A tryptophan on one of the target's helices offers its broad indole ring as the landmark of this binding site. The target is a DUF4287 domain-containing protein from Kibdelosporangium, and the site extends from its helices onto strands where small residues lie beside several arginines. All structures and binding outcomes described here come from computation, not measurement.

The target sequence is: MNKQVKRTSVDAVRTATGRDWDEWNAELDAWGATGHSHKEIVAWLMDERGVGSWWAQSITVAYEQARGLRSPGSGRDGLFTISVSKTVDVPVDELFKAFMQTAGEALRERTSQPGRSARFDWEDGRTRVNVGFDAKGPGKSVVAVAHERLESPEEAERMKAMWRERLATLKAHIAP

The starting design, a 64-residue minibinder, is: QDDFDIAFFEDEESYEIFLEIFEAYMSGDSFSIRILLKQLSPKQLKAFYKFFKKNGPPLDEYLD

Predicted structure:
């Protein structure tokens, strides 16, 4: 059962900006926002309507999703994120190194911060993998994986099972 | 006035992470938010927490 997202944001956006999502969408349509880039829409909201930077970004993303200007993976209902974590009895730097050494060809690194995080495109880049690392003591750490933009419950279940097996294998390899 | 300094997020990778945080927030995906925040530099993270605590809905469940 999915928790209702903090979709009470209708009240929040109205309180913060004076308009709700539908009103902003109508105003952006009237301005012709579909002919402008994301950054141009944000700038217009900030410069011409006095919207703060956080809400200008939020309003722009919501508008683009509502008008089909973002790819299906960035705003469609029904997209899935799965998460898996595993505690390993090694220091966090060791867990990080081992994860990165066994990432394989399916994980194409975008960025990483040693001992803290890594960010990847999965395979063809349609889906994204974000990984966090936490120390839980001098000889204990946790790796947490979030795999985003999965398109079906079936894909989500397969990927969750794959990540569980992958992290279990990693743990068995480095903490015998 | 908005004291969020977008200049810390102007490179393409940081900007994409920023947008992913927005998307996770709109979806109520607290687990993803925690992992995404780890992708930020310490300076970016401080700027983000300061802004969000002051101007956004509560994010207490995502803070240390």
């Amino acid at each position: 059962m999915n928790k209702q997202v903090k979709r009470t944001s209708v009240d929040a956006v109205r309180t913060a900006t004076g308009r709700d999502w539908d009103e902003w969408n109508a105003e952006l349509d009237a301005w012709g926002a579909t002919g402008h880039s994301h950054k141009e829409i944000v700038a217009w909201l900030m410069d011409e309507r006095g919207v703060g930077s956080w809400w200008a970004q939020s309003i722009t993303v919501a508008y683009e999703q509502a008008r089909g200007l973002r790819s299906p993976g960035s705003g469609r209902d029904g997209l899935f994120t799965i998460s898996v974590s595993k505690t390993v009895d090694v220091p966090v730097d060791e867990l990080f190194k081992a994860f990165m050494q066994t990432a394989g060809e399916a994980l194409r690194e975008r960025t990483s911060q040693p001992g803290r995080s890594a960010r990847f495109d999965w395979e063809d880049g349609r889906t994204r993998v974000n990984v966090g690392f936490d120390a839980k003591g001098p000889g204990k750490s946790v790796v947490a994986v979030a795999h985003e933009r999965l398109e079906s419950p079936e894909e989500a279940e397969r990927m969750k099972a794959m990540w569980r097996e992958r992290l279990a294998t990693l743990k068995a390899h480095i903490a015998p | 006035q908005d004291d969020f300094d977008i200049a810390f997020f102007e490179d393409e990778e940081s900007y994409e992470i920023f947008l992913e945080i927005f998307e996770a927030y709109m979806s109520g995906d607290s687990f993803s938010i925690r992992i995404l925040l780890k992708q930020l530099s310490p300076k970016q993270l401080k700027a983000f927490y300061k802004f969000f605590k002051k101007n956004g809905p509560p994010l207490d469940e995502y803070l240390d």

The binder's second helix spans the target's helices and arginines, its third lies against the strands, and its fourth meets the tryptophan, W54. Each variant makes changes to the incumbent, the best binder so far, and is compared with it.

The first variant combines F31L, L36K and F48Y. In the third helix, F31 rests on target S83 and A144, and L36 grazes target R119, N130 and E148; F48, in the fourth, has no steady partner. The result is a poorer predicted binder. K36 forms a salt bridge with target E148, but L31 loses A144, and no single change can be blamed.

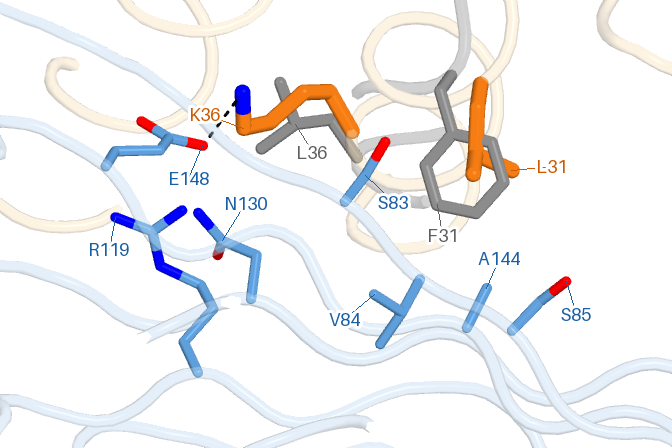
F31L and L36K near target S83, A144 and E148, with old side chains gray, new ones orange and target residues blue. Dashes in these pictures mark polar contacts in a single prediction; a bond that most other predictions lack is treated as absent in the text.

F4Y alters a loop residue that brushes target S53, while Q39E replaces a third-helix glutamine hydrogen-bonded to the backbone of target A118 and V131. Predicted binding is about unchanged, so the incumbent stays. Y4 reaches target M46, and E39 gives up V131 but bonds to target T111 and S117, perhaps an even trade.

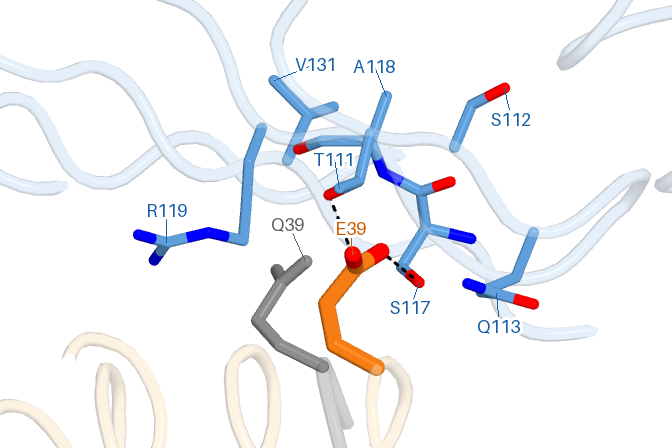
Q39E among target T111, S117, A118 and V131.

Q39E is next paired with E23M, at a second-helix position that skims target Q65, R70 and R149. This variant performs much like the incumbent in silico and is not kept. M23 lies against target V61 and R70, while E39 again bonds to T111 and S117; its lost backbone bonds may offset these gains.

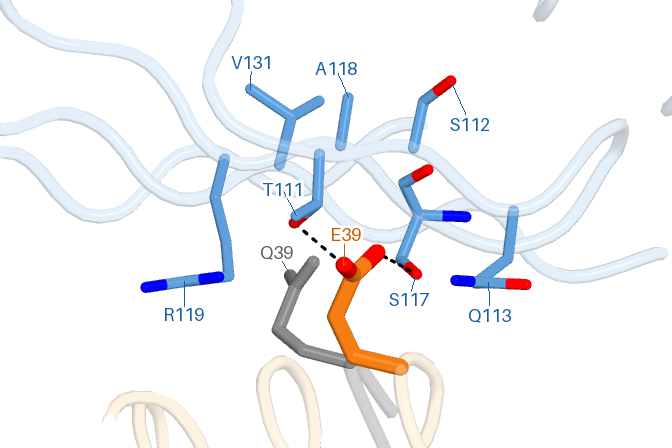
Q39E with target T111, Q113, S117 and R119.

I17D and E20D put two aspartates in the second helix, where I17 leans on target R119 and E20 forms salt bridges with target R119 and R128. The pair is predicted to weaken binding greatly, and no reliable pose emerges. Aspartate plausibly lacks both the nonpolar surface of isoleucine and the reach of glutamate.

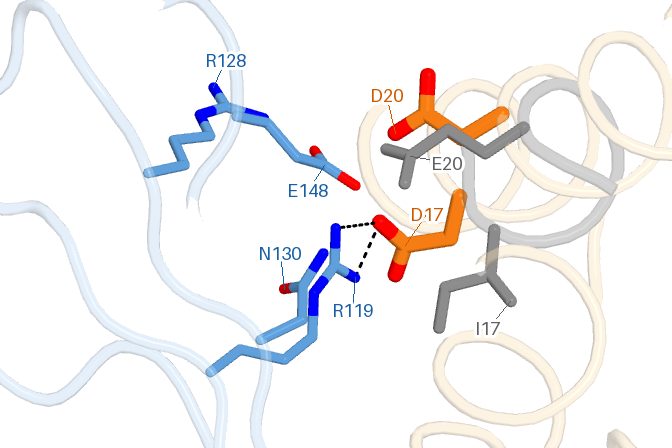
I17D and E20D beside target R119 and R128.

F18I changes a ring lying on target Q57, and I35D a side chain nestled among target N130, V131 and A144 to A146. The variant is a far poorer predicted binder, with no dependable placement. Burying a carboxylate against that largely nonpolar patch is a likely cause, though F18I may contribute.

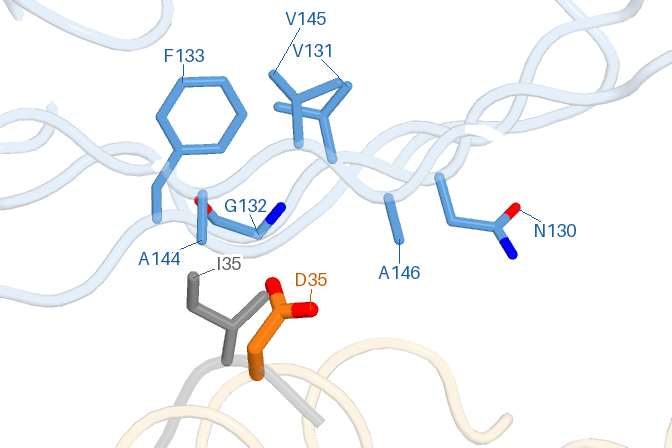
I35D over target N130, V131, A144 and A146.

I17T, at the contact with target R119, comes with K38G, which removes a lysine that pairs with target D134 and lies along R116 and G132. Together they underperform severely in silico, leaving the pose uncertain. Glycine forfeits the salt bridge and may loosen the third helix, while threonine offers less nonpolar surface.

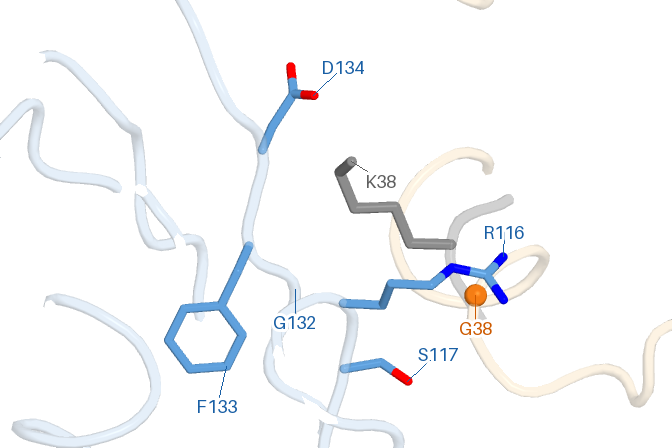
K38G near target R116, G132 and D134.

S32L enlarges a third-helix residue that scarcely reaches target T81, A146 and E148, and F51W a fourth-helix ring touching target W54. This is a better predicted binder and becomes the incumbent. L32 settles against target T81 and E148, while W51 keeps W54 and hydrogen-bonds to target S53. Either larger side chain may help by filling unused space.

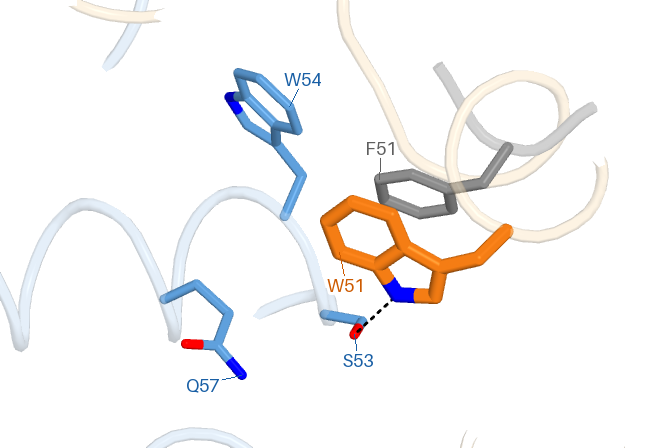
F51W beside target S53, W54 and Q57.

E20Q, L32I and N55H alter, respectively, the bridges to target R119 and R128, the contact with T81 and E148, and a fourth-helix contact with S53. Predicted binding weakens sharply. H55 retains its partner, but I32 loses target E148 and Q20 makes only hydrogen bonds, to R119 and E148. Lost charge pairing and looser packing could both matter.

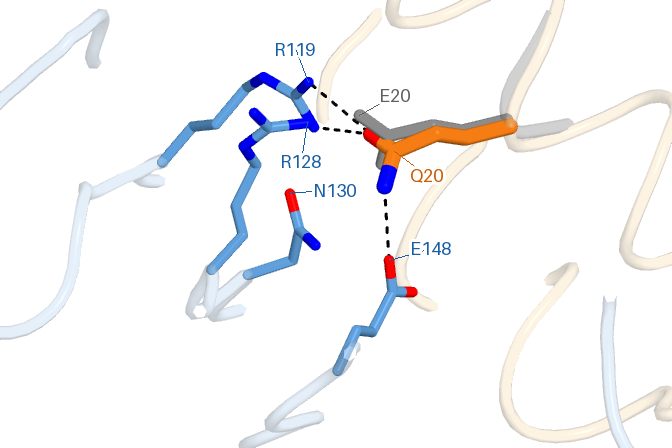
E20Q among target R119, R128 and E148.

E20M and E23Q neutralize two glutamates, the first paired with target R119 and R128, the second now with R70. The variant underperforms by a wide margin in silico. The binder shifts, M20 merely grazes target T81, Q23 meets V61, and binder E13 loses its salt bridges. Release of the second helix from the arginines may be costly in this background.

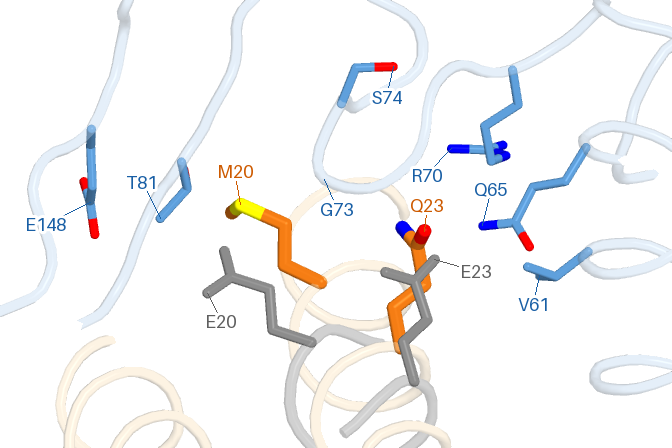
E20M and E23Q with target V61, R70, T81 and E148.

E23Q, again removing the bridge to target R70, is joined by F18M at the Q57 contact and L40I at a loop residue whose backbone bonds to target Q113. These changes are predicted to weaken binding. In a shifted pose, I40 keeps that bond, Q23 only brushes target Q65, and M18 has no stable partner, suggesting that the ring helped seat the helix.

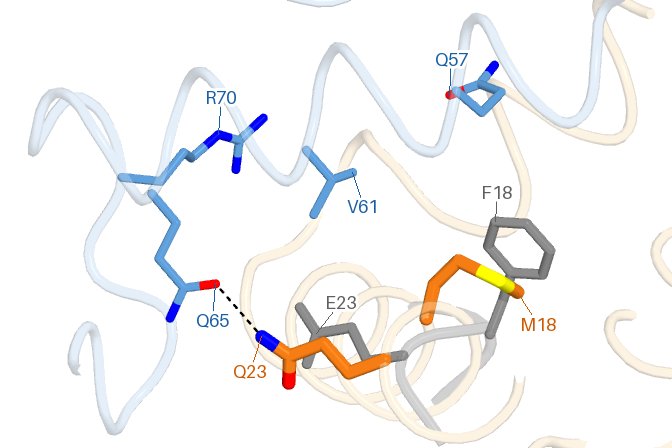
F18M and E23Q near target Q57, Q65 and R70.

E13K reverses a second-helix charge paired with target R110 and R119, I35V shortens the residue over the strand patch, and W51F restores phenylalanine beside target S53 and W54. A much poorer predicted binder results. K13 loses both bridges, V35 no longer reaches target A144 or A146, and F51 lacks the bond to S53. All three losses may contribute.

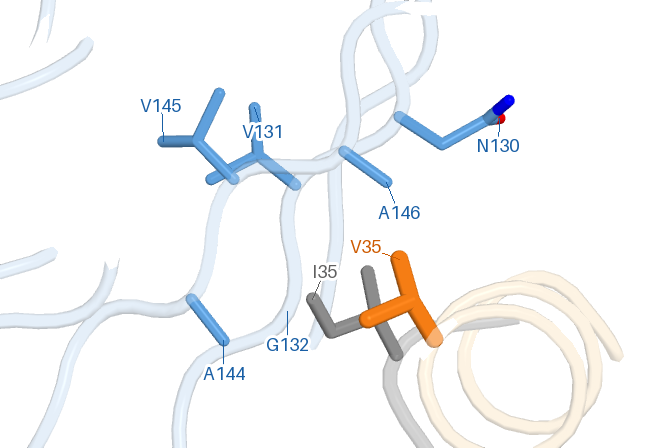
I35V above target N130, V131, A144 and A146.

F4H changes a loop residue now without a steady partner, F31A removes the ring on target S83 and A144, and P57K replaces a loop proline touching target W54. The variant outperforms the incumbent in silico and replaces it. H4 meets target M46, K57 stays on W54, and A31 hardly touches S83. The ring at binder position 31 thus appears dispensable, although the source of the gain is unresolved.

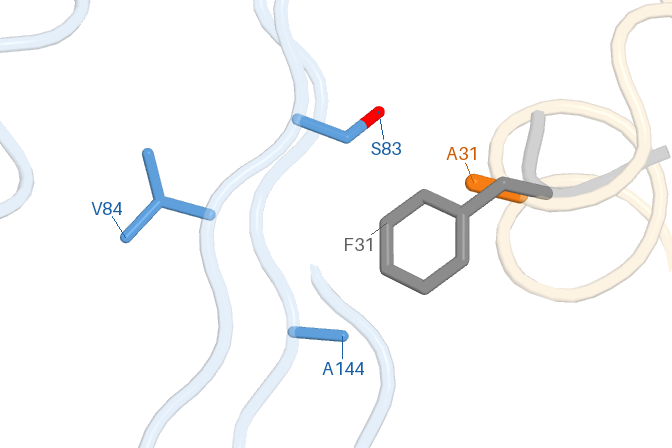
F31A beside target S83, V84 and A144.

L32F and L36E replace third-helix leucines, one resting on target T81 and E148, the other on N130. They are predicted to weaken binding substantially. F32 keeps only T81, E36 sits close to the like charge of target E148, and binder E13 loses its bridges. Repulsion is a plausible cause, possibly compounded by the bulkier ring.

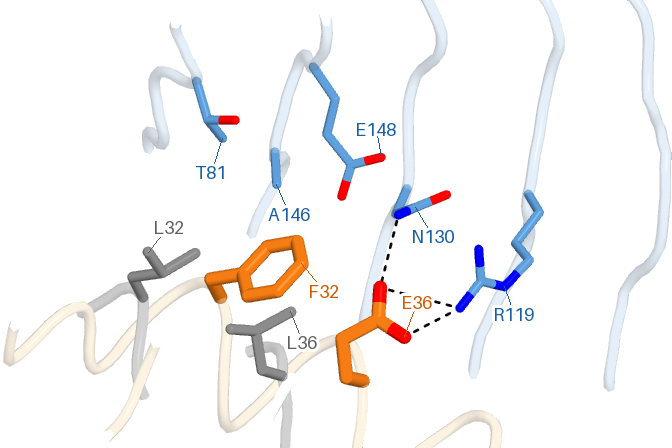
L32F and L36E with target T81, N130 and E148.

E10L, at a loop position grazing target K39, accompanies F48V, which is off the interface, and E23Q, where glutamate touches target V61 and pairs with R70. The combination is a better predicted binder and is carried forward. Q23 keeps V61 and hydrogen-bonds to target Q65, while L10 and V48 make no steady contact. Since E23Q also appears in poorer variants, any benefit from it may depend on context.

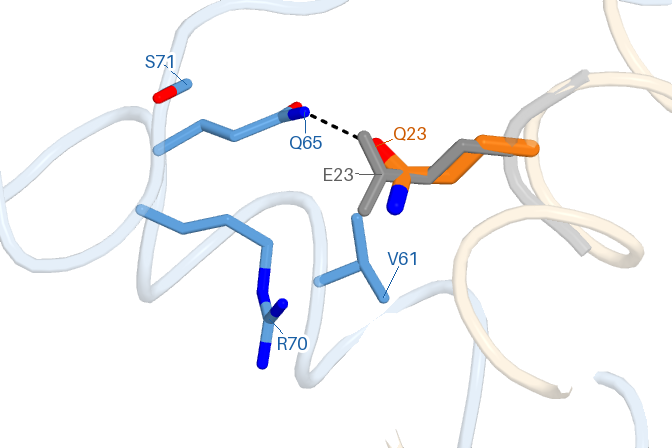
E23Q among target V61, Q65 and R70.

E13Y removes the bridges to target R110 and R119, and E16Q neutralizes a helical neighbor now only skimming target R70 and R119. Predicted binding holds about level, and the incumbent stands. Neither new residue engages the target, but the binder shifts so that its D5 and D29 bond to target S53 and S83, perhaps in compensation.

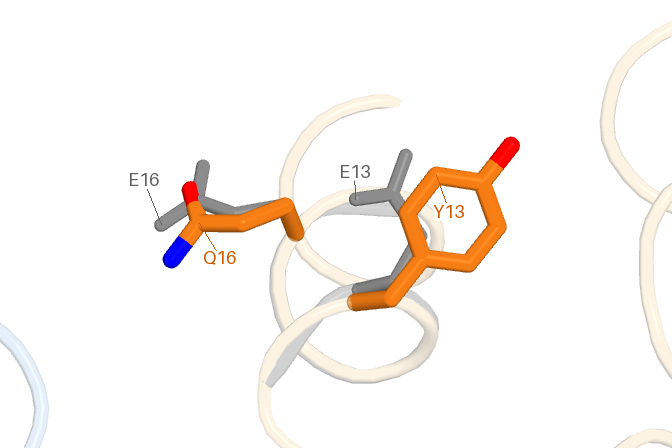
E13Y and E16Q, with the old binder overlaid on the new pose.

A7R changes a first-helix contact with target K39, E20Q a glutamate now bridging target R119, R128 and R149, and L40K a residue brushing target Q113 and R116. The variant underperforms in silico. The pose moves, and none of the new residues finds a lasting partner. Making the binder more positive probably suits this basic surface poorly.

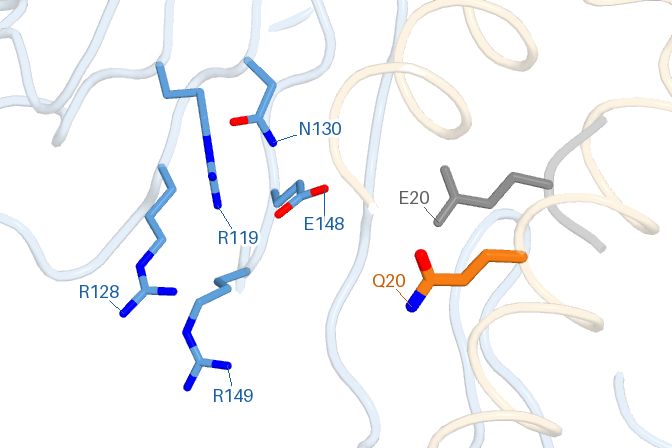
E20Q beside target R119, R128 and R149.

E20M removes the same three bridges, while Y25F and M26L alter two second-helix residues lying on target W54. The variant roughly matches the incumbent in silico and is not adopted. F25 keeps W54, L26 nearly leaves it, and M20 disengages. New bonds from binder D5 and D29 in a shifted pose may compensate, so E20 is not indispensable in every setting.

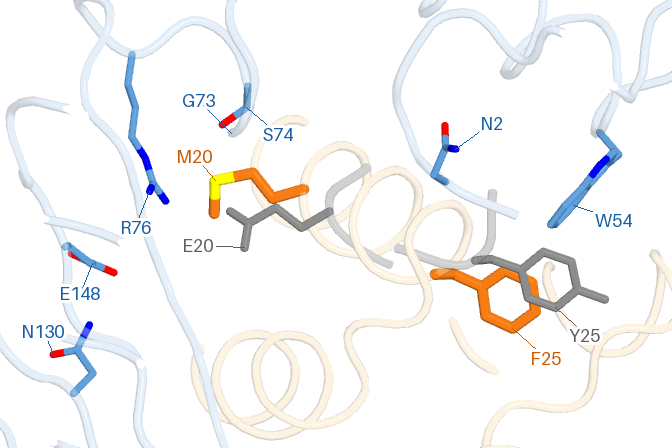
E20M and Y25F with target W54, N130 and E148.

A7W enlarges the alanine against target K39, alongside S27G and L40T, at residues that lightly touch target S74 and the Q113 and R116 pair, respectively. The outcome is a poorer predicted binder. None of the three holds a contact, and the displaced binder loses its E13 bridges. Tryptophan may be too large here, or glycine may destabilize the second helix.

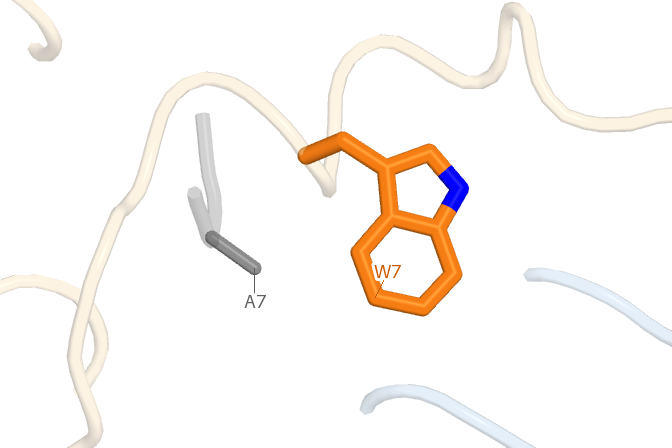
A7W, with the old binder superimposed on the new pose.

The best design overall carries F4H, E10L, E23Q, F31A, S32L, F48V, F51W and P57K. It is a far better predicted binder than the start, with a confidently modelled interface.

Its sequence is: QDDHDIAFFLDEESYEIFLEIFQAYMSGDSALIRILLKQLSPKQLKAVYKWFKKNGKPLDEYLD

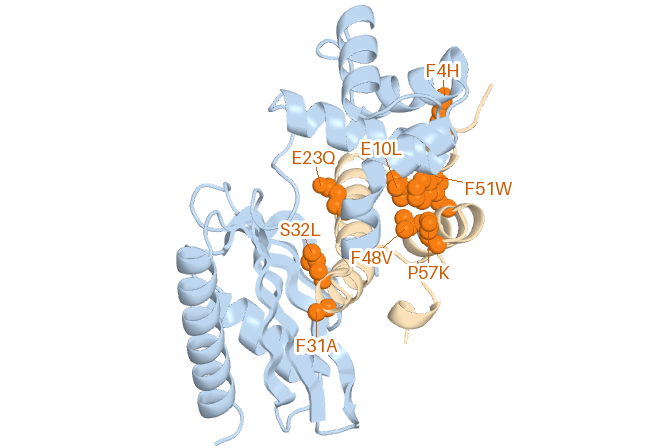
The final complex, with the target pale blue, the binder pale orange and side chains that differ from the start as orange spheres.

The predictions favor a binder that engages both the target's helices and its strands. Around target W54 they favor aromatic and nonpolar side chains, supplied by binder F22, Y25, M26, W51 and F52. Nearby, binder Y15 and F18 meet target Q57, and the amide of binder Q23 bonds to target Q65. On the strands, they favor leucines at binder positions 32 and 36 and isoleucine at 35, with binder K38 pairing with target D134 and binder Q39 bonding to the target backbone. Position 39 also tolerates glutamate, and 31 can be small.

Facing the target's arginines, the preferred arrangement is nonpolar I17 between binder E13 and E20, although shifted poses sometimes absorb the loss of these glutamates. The predictions discourage acids at binder positions 35 and 36, polar residues at 17, glycine at 38 and bulky residues at 7. Because every variant combines changes, each of these preferences remains an inference.